Interviewer: The target is a response regulator receiver domain protein from an unclassified Syntrophus.

Target sequence: MLKILLVRRDADSLSSLSSALGGYKEVELETASSGEEALTLLSGRTADLVVADENLGDMTGIELSRRLVNVNPMINCAVVSSLSPEEFHEATEGLGIMSQLPEHSTAHDAEIVISTLKCIKGILD

Starting nanobody, numbered sequentially like the target: QVQLQESGGGLVQAGGSLRLSCAASGNTISSYRMGWYRQAPGKEREFVAGINDDVTTYADSVKGRFTISRDNAKNTVYLQMNSLKPEDTAVYYCAAKSYDSPKEYWGQGTQVTVSS

Predicted starting complex, target first:
């Protein structure tokens, strides 16, 4: 079971990605509506992946990924960002981010996220 | 890039203690976030403890009983397990996670068996 926490400000944000992720049998999908809510949840339980929207209201997805290192350093992050790949790499240097996601992430992006997470977790069969 | 080898597992009575070691080679552990996971038969692998620099994190089921630490000079990460319970029976895995990429590295695991 892959435990994924989707963090987005509004229930309508990332709806295509959320629906696609929730369709995988091996995925247990939970949601949080802010960076602080996500940090609070993850201090009491763990996740395999945090998927963070670009702007969470209280912080950016990149800032959340930075804060997560001090809550549970083994959690993977995928972050929605409109930055160029080069700018994103510079902004997230040292964080080991799993994936940069496009603003309008789709079911295809969910497929890539799940396959990447499985590879990282050693679920290669 | 880094190879991890766990040791220190074994059979212990409930209430007892064990200390697991994770020796790293091929790179220094200071270049990684380090953690311990465990997997009981028929169950999913679960997070136990993690360390990033000097910040430690624990699963709720082990808080107050287990302590993760590292010795950079010996390139080794430890898991001190106290007040062991039968439900702690599992194969324990050491893991390293790169700071600058999503790559994870895993040891082969060491068996811990806690008898009642």
């Amino acid at each position: 079971m892959l435990k994924i926490l989707l963090v987005r400000r509004d229930a309508d944000s990332l709806s295509s990605l959320s629906s696609a992720l929730g369709g995988y049998k091996e995925v247990e999908l939970e949601t949080a509506s802010s960076g602080e809510e996500a940090l609070t949840l993850l201090s009491g339980r763990t996740a395999d992946l945090v998927v963070a929207d670009e702007n969470l209201g209280d912080m950016t997805g990149i800032e959340l990924s930075r804060r997560l290192v001090n809550v549970n350093p083994m959690i993977n992050c995928a972050v929605v960002s409109s930055l160029s790949p080069e700018e994103f790499h510079e902004a997230t240097e040292g964080l080991g981010i799993m994936s940069q996601l496009p603003e309008h992430s789709t079911a295809h992006d969910a497929e890539i996220v799940i396959s990447t997470l499985k590879c990282i977790k050693g679920i290669l069969d | 890039q880094v190879q991890l080898q766990e040791s220190g597992g074994g059979l212990v009575q409930a209430g007892g203690s064990l200390r697991l070691s994770c020796a790293a080679s091929g790179n220094t552990i200071s270049s990684y976030r380090m953690g311990w996971y465990r997997q009981a038969p028929g169950k999913e692998r679960e997070f136990v403890a993690g360390i990033n620099d000097d910040v430690t994190t624990y699963a709720d089921s082990v808080k107050g009983r287990f302590t993760i630490s590292r010795d950079n000079a010996k390139n080794t990460v430890y898991l001190q397990m106290n007040s062991l319970k039968p439900e702690d029976t599992a194969v324990y895995y050491c893991a390293a996670k790169s700071y600058d990429s999503p790559k994870e590295y895993w040891g082969q695991g060491t068996q811990v068996t806690v008898s009642s």

Designer: None of these binders has been made or tested; all structures and binding effects are predictions.

Interviewer: In the binder, Thr57 contacts the target's Val71 and Asn72, while Glu104 hydrogen-bonds to target Asn76, touches Ile120 and forms a salt bridge with Lys121. Where does T57N+E104T land relative to the start?

Designer: Below it in predicted binding. Asn57 shifts its backbone hydrogen bond from target Val71 to Asn70, and Thr104 only grazes Met74. Losing glutamate's reach and charge is a plausible cause, though either mutation could contribute.

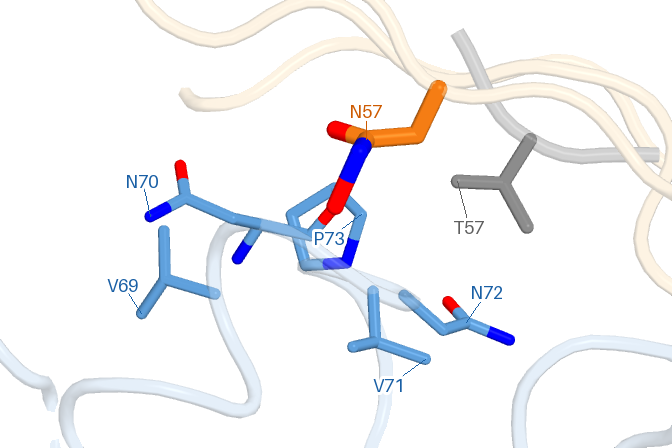
T57N beside target Asn70, Val71 and Asn72, with the old side chain gray, the new one orange and target residues blue. In every panel, a dashed line is a polar contact in that particular model; the discussion ignores those that don't recur across predictions.

Interviewer: Binder Gly35 grazes target Met74, and Tyr99 bonds backbone to backbone with target Leu95 and Gly96. Does G35E+Y99H gain affinity?

Designer: No, predicted affinity falls sharply, and no reliable binding pose emerges. A charged side chain may not fit at position 35, but that is only an inference.

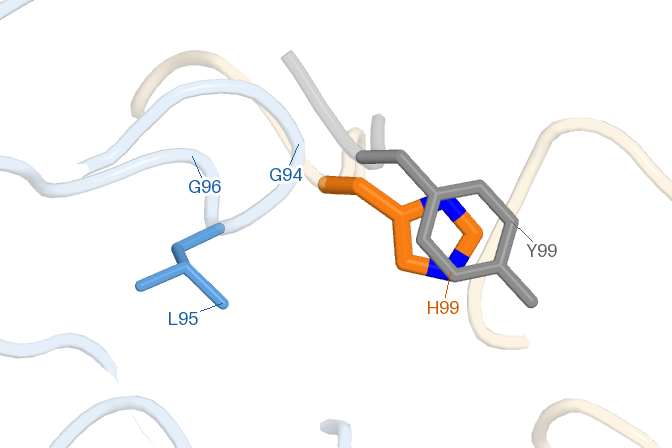
Y99H laid onto the earlier design's pose, near target Gly94, Leu95 and Gly96.

Interviewer: Arg33, in CDR1, rests against target Val69 and Pro73 and hydrogen-bonds to the backbone of Pro73, Gly94 and Leu95. Does R33V damage the interface?

Designer: Yes, binding is predicted to suffer. Valine touches target Pro73 and Met74, but its side chain cannot donate hydrogen bonds, which probably explains the loss.

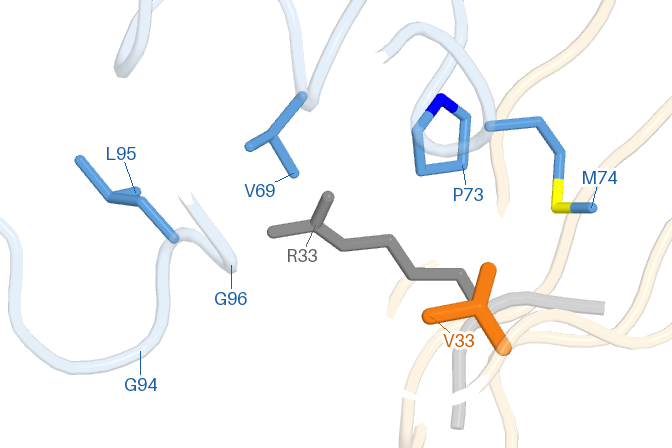
R33V among target Val69, Pro73, Met74, Gly94 and Leu95.

Interviewer: Binder Thr28 has no lasting target contact, and Tyr99 binds through its backbone. So if I introduce T28S+Y99F, does binding go down?

Designer: No, it holds about steady in the prediction. Phe99 keeps the backbone bonds to target Leu95 and Gly96, so the hydroxyl looks dispensable. The starting design remains the running best.

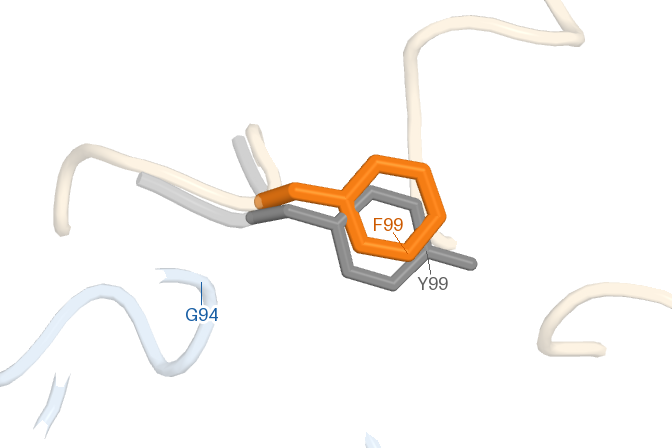
Y99F beside target Gly94.

Interviewer: Lys97, in CDR3, lies against target Met74 and, like binder Glu104, hydrogen-bonds to Asn76. Where does K97R+E104D land relative to the running best?

Designer: Below it, as modelled, although both charges are preserved. Arg97 adds bonds to the target backbone at Met74, Ile75 and Gly96, but Asp104 loses the Asn76 bond and Lys121 salt bridge. Aspartate may simply be too short.

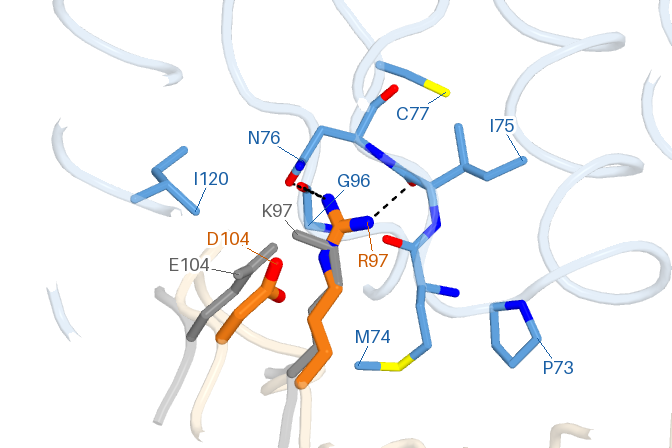
K97R+E104D with target Met74, Ile75, Asn76, Gly96 and Ile120.

Interviewer: Binder Ser101 brushes target Gly96, one of Tyr99's backbone partners. Is Y99F+S101N a gain-of-affinity change?

Designer: No, predicted affinity is essentially unchanged, so neither mutation is kept. Phe99 retains the bond to target Gly96, though not to Leu95, and Asn101 stays peripheral.

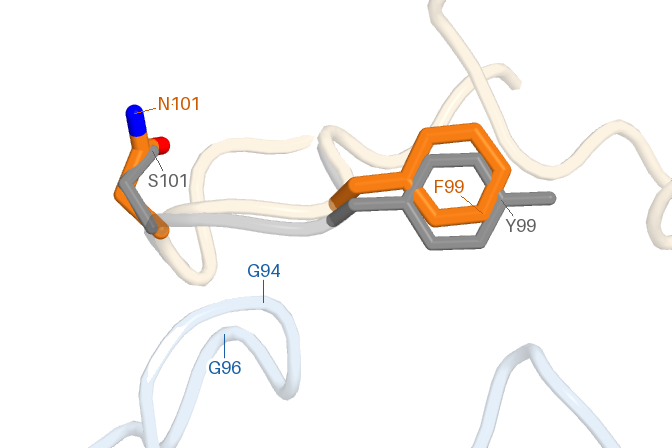
Y99F+S101N near target Gly94 and Gly96.

Interviewer: Can you tell me whether K97T, replacing the lysine that contacts target Met74 and Asn76, damages the interface?

Designer: Yes, predicted binding suffers badly, leaving no dependable pose. Threonine is probably too short to lie along the methionine and still reach the asparagine.

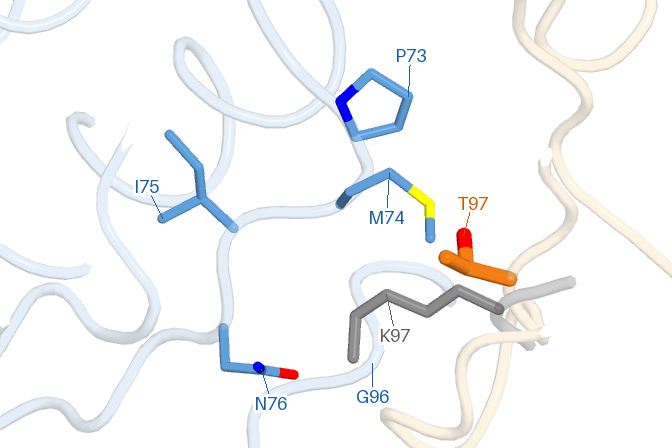
K97T with target Met74, Asn76 and their neighbours.

Interviewer: Ala95, at the base of CDR3, only just reaches target Met74. If I introduce A95V, does binding go down?

Designer: No, it is predicted to go up. Val95 settles against Met74, its extra methyl groups probably filling space beside that hydrophobic side chain. This variant becomes the running best.

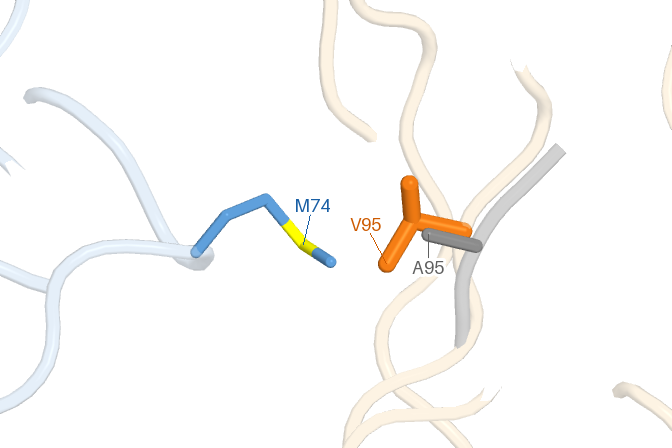
A95V beside target Met74.

Interviewer: Binder Arg33 still bonds to the target backbone at Pro73, Gly94 and Leu95, and Gly50 in CDR2 skims Pro73. Where does R33Y+G50L land?

Designer: Far below the running best in the prediction, with no trustworthy pose. Lost arginine bonds and crowding by leucine are both possible causes.

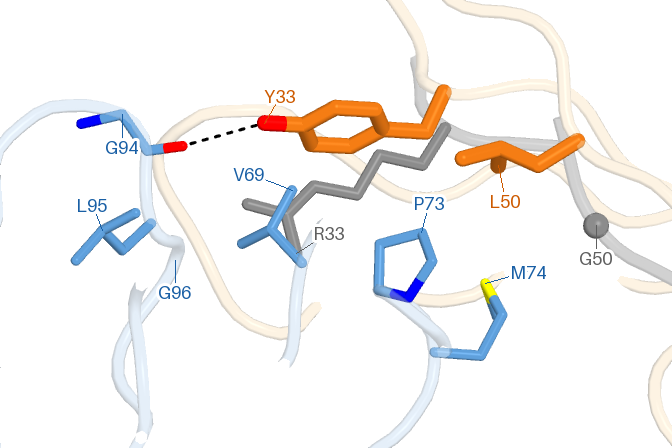
R33Y+G50L near target Pro73, Met74, Gly94 and Leu95.

Interviewer: Binder Gly35 and Ser101 lightly touch target Met74 and Gly96, respectively. Does G35V+S101A gain affinity?

Designer: No, it greatly reduces predicted affinity, and the pose is unresolved. Both variants that replace Gly35 fare this way, suggesting little room there, although each carries another mutation.

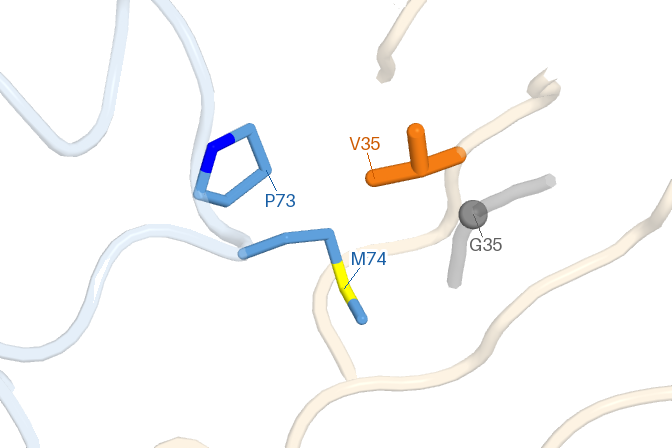
G35V beside target Pro73 and Met74.

Interviewer: Binder Tyr58 makes no consistent contact, and Asp100 grazes target Gly96. Does Y58F+D100N harm the interface?

Designer: No, binding is expected to hold. Asn100 only brushes target Gly94 and Gly96. Binder Arg45 gains a salt bridge to target Asp48 but nears the positive Lys121, effects that may cancel. The running best stays as it is.

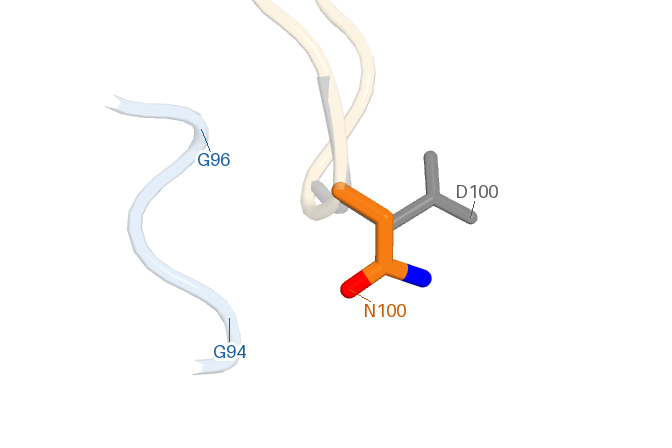
D100N near target Gly94 and Gly96.

Interviewer: In CDR3, Ser101 skims target Gly96 and Lys103 has no stable partner. So with S101P+K103L, does binding go down?

Designer: No, modelled binding goes up, and both mutations join A95V. Leu103 meets target Ile120, and binder Glu104 gains a backbone bond to that residue, although Arg33 loses its bonds to target Gly94 and Leu95. The hydrophobic contact may help, or Pro101, which has no regular contact, may stiffen the loop.

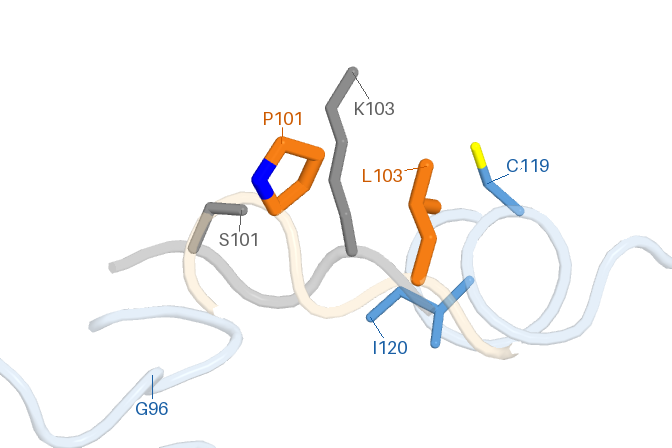
S101P+K103L with target Gly96, Cys119 and Ile120.

Interviewer: Binder Thr57 now touches target Asn70 and Val71, while Glu104 engages Asn76, Ile120 and Lys121. Where does T57S+E104Y land?

Designer: Below the running best, by prediction. Ser57 bonds to the backbone of target Asn70. Tyr104 keeps a bond to Asn76 and reaches Met74 and Leu124, but gives up the salt bridge and the Ile120 backbone bond. The extra packing may not repay those losses.

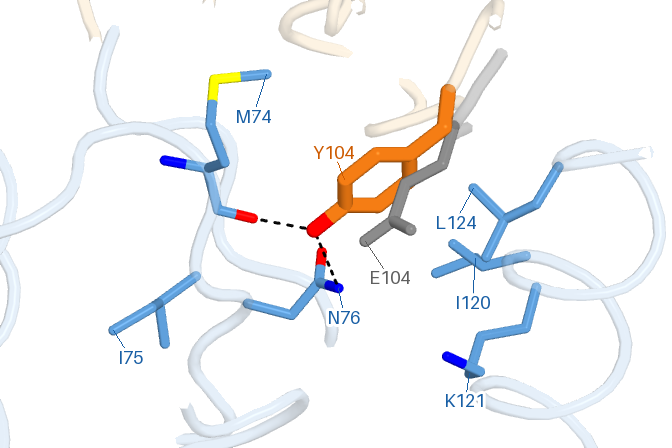
E104Y among target Met74, Asn76, Ile120, Lys121 and Leu124.

Interviewer: Binder Arg33 retains its hydrogen bond to target Pro73, which Gly50 grazes. Is R33Y+G50N a gain-of-affinity change?

Designer: No, computed affinity drops steeply. Both new side chains touch target Pro73, but the arginine's bond disappears and binder Asn52 loses its contact there. Added bulk may disturb the fit around the proline.

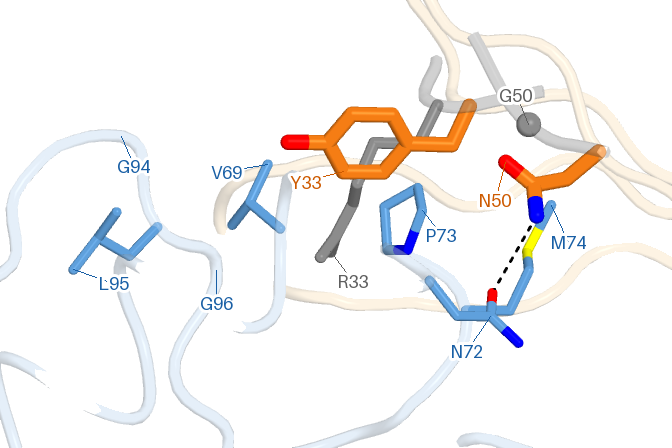
R33Y+G50N around target Asn72, Pro73 and Met74.

Interviewer: Binder Met34 scarcely meets target Met74, and Ile51 has no persistent contact. Would M34V+I51E damage the interface?

Designer: No, it is predicted to benefit binding, and both mutations enter the running best. Val34 and Glu51 merely skim target Met74 and Pro73, so their own contacts do not explain the gain. Binder Arg33 regains its bond to target Leu95, and Asn52 its contact with Val69, suggesting an indirect effect on the loops.

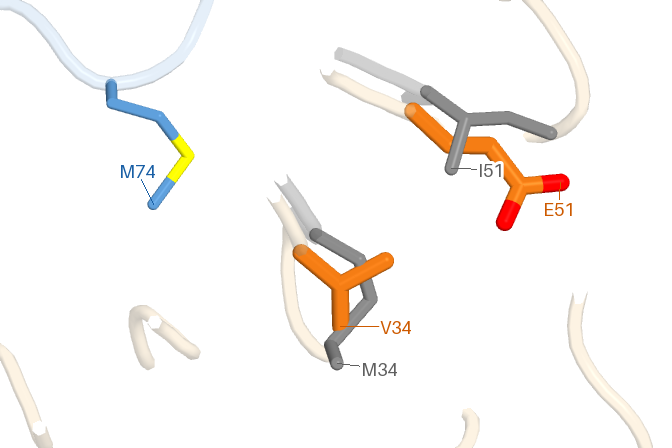
M34V+I51E with target Met74.

Interviewer: Binder Gly50 sits just within reach of target Pro73. If I introduce G50V alone, does binding go down?

Designer: Yes, predicted binding drops. Valine contacts target Asn72, Pro73 and Met74, but the restored contacts with Leu95 and Val69 vanish. A side chain here probably displaces its neighbours.

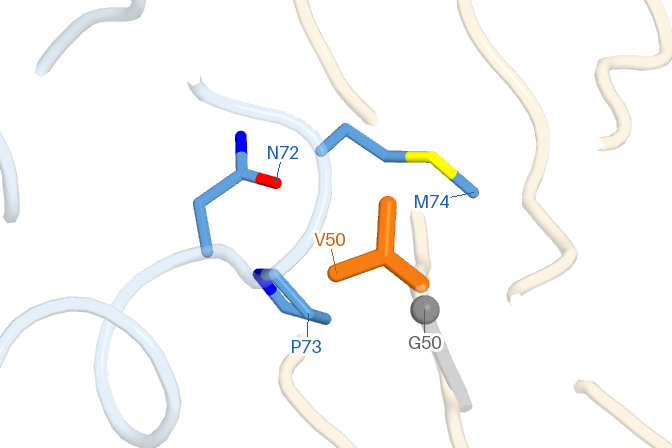
G50V beside target Asn72, Pro73 and Met74.

Interviewer: Binder Val95 rests on target Met74, and Glu104 holds Asn76, Ile120 and Lys121. Where does V95G+E104L land?

Designer: Far below the running best in predicted binding. Gly95 hardly reaches target Met74, and Leu104 keeps Ile120 but loses Asn76 and Lys121. The hydrophobic and polar losses probably add up.

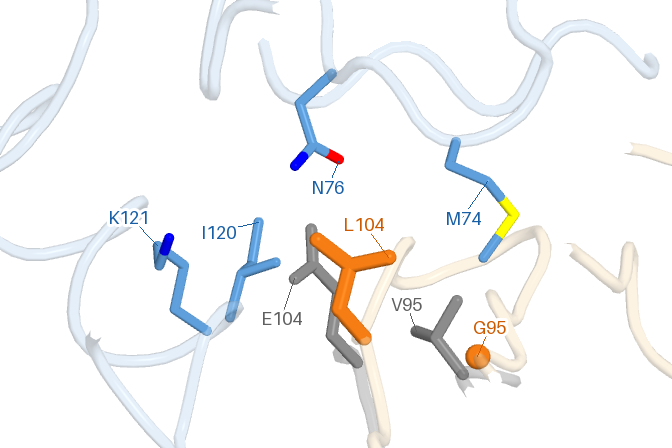
V95G+E104L with target Met74, Asn76, Ile120 and Lys121.

Interviewer: Starting from those same contacts, does V95I+E104Y gain affinity?

Designer: No, it reduces predicted affinity. Ile95 still touches target Met74, but binder Tyr37 loses Asn72 and Met74, perhaps through crowding. Tyr104 bonds to target Asn76 and Ile120 yet cannot form the salt bridge, which every replacement for Glu104 lacks.

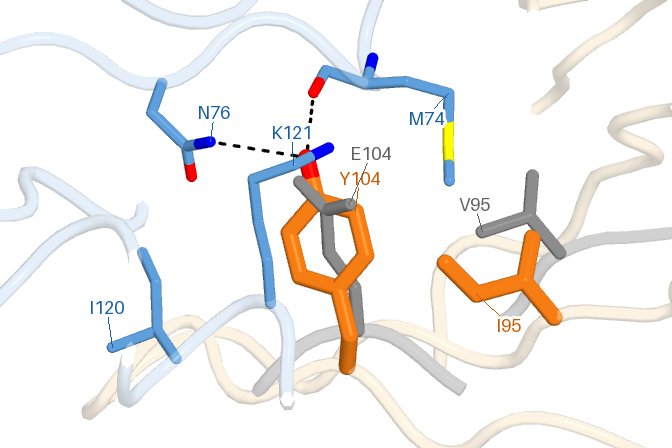
V95I+E104Y with target Met74, Asn76, Ile120 and Lys121.

Interviewer: Which design is best overall?

Designer: The one carrying M34V+I51E+A95V+S101P+K103L, predicted to bind far better than the start, with a confidently modelled interface.

Its sequence: QVQLQESGGGLVQAGGSLRLSCAASGNTISSYRVGWYRQAPGKEREFVAGENDDVTTYADSVKGRFTISRDNAKNTVYLQMNSLKPEDTAVYYCVAKSYDPPLEYWGQGTQVTVSS

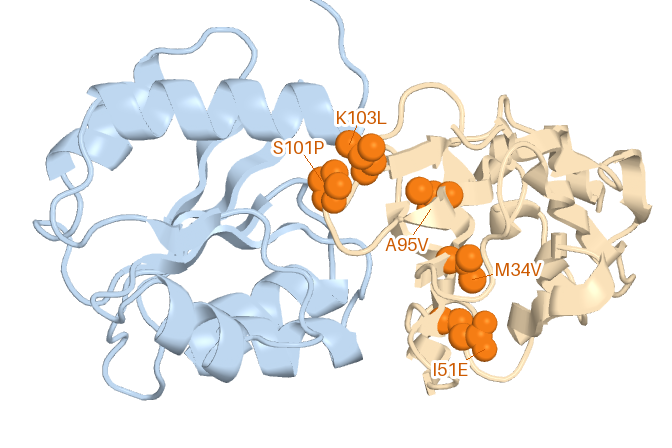
The final complex, with the target pale blue, the binder pale orange and side chains that differ from the start as orange spheres.

Interviewer: What does this target want from a binder?

Designer: The predictions favor a close fit around target Pro73 and Met74. The binder's framework aromatics Tyr37 and Phe47 cover that loop, valine at 95 adds modest hydrophobic bulk, and Lys97 reaches past Met74 to Asn76. Binder Arg33 supplies a long hydrogen-bond donor for the target backbone, while Asn52 and Thr57 cover target Val69 and Val71.

Around target Ile120 and Lys121, they favor nonpolar contact from binder Pro102 and a full-length acidic side chain at 104, although Glu104 is never changed alone. Pro101 with Leu103, and Val34 with Glu51, are supported only as pairs.

They argue against shortening Arg33 or Lys97 and against adding a side chain at Gly50 or, less certainly, Gly35. New contacts tend not to help when they cost the salt bridge or crowd the target's Pro73 loop.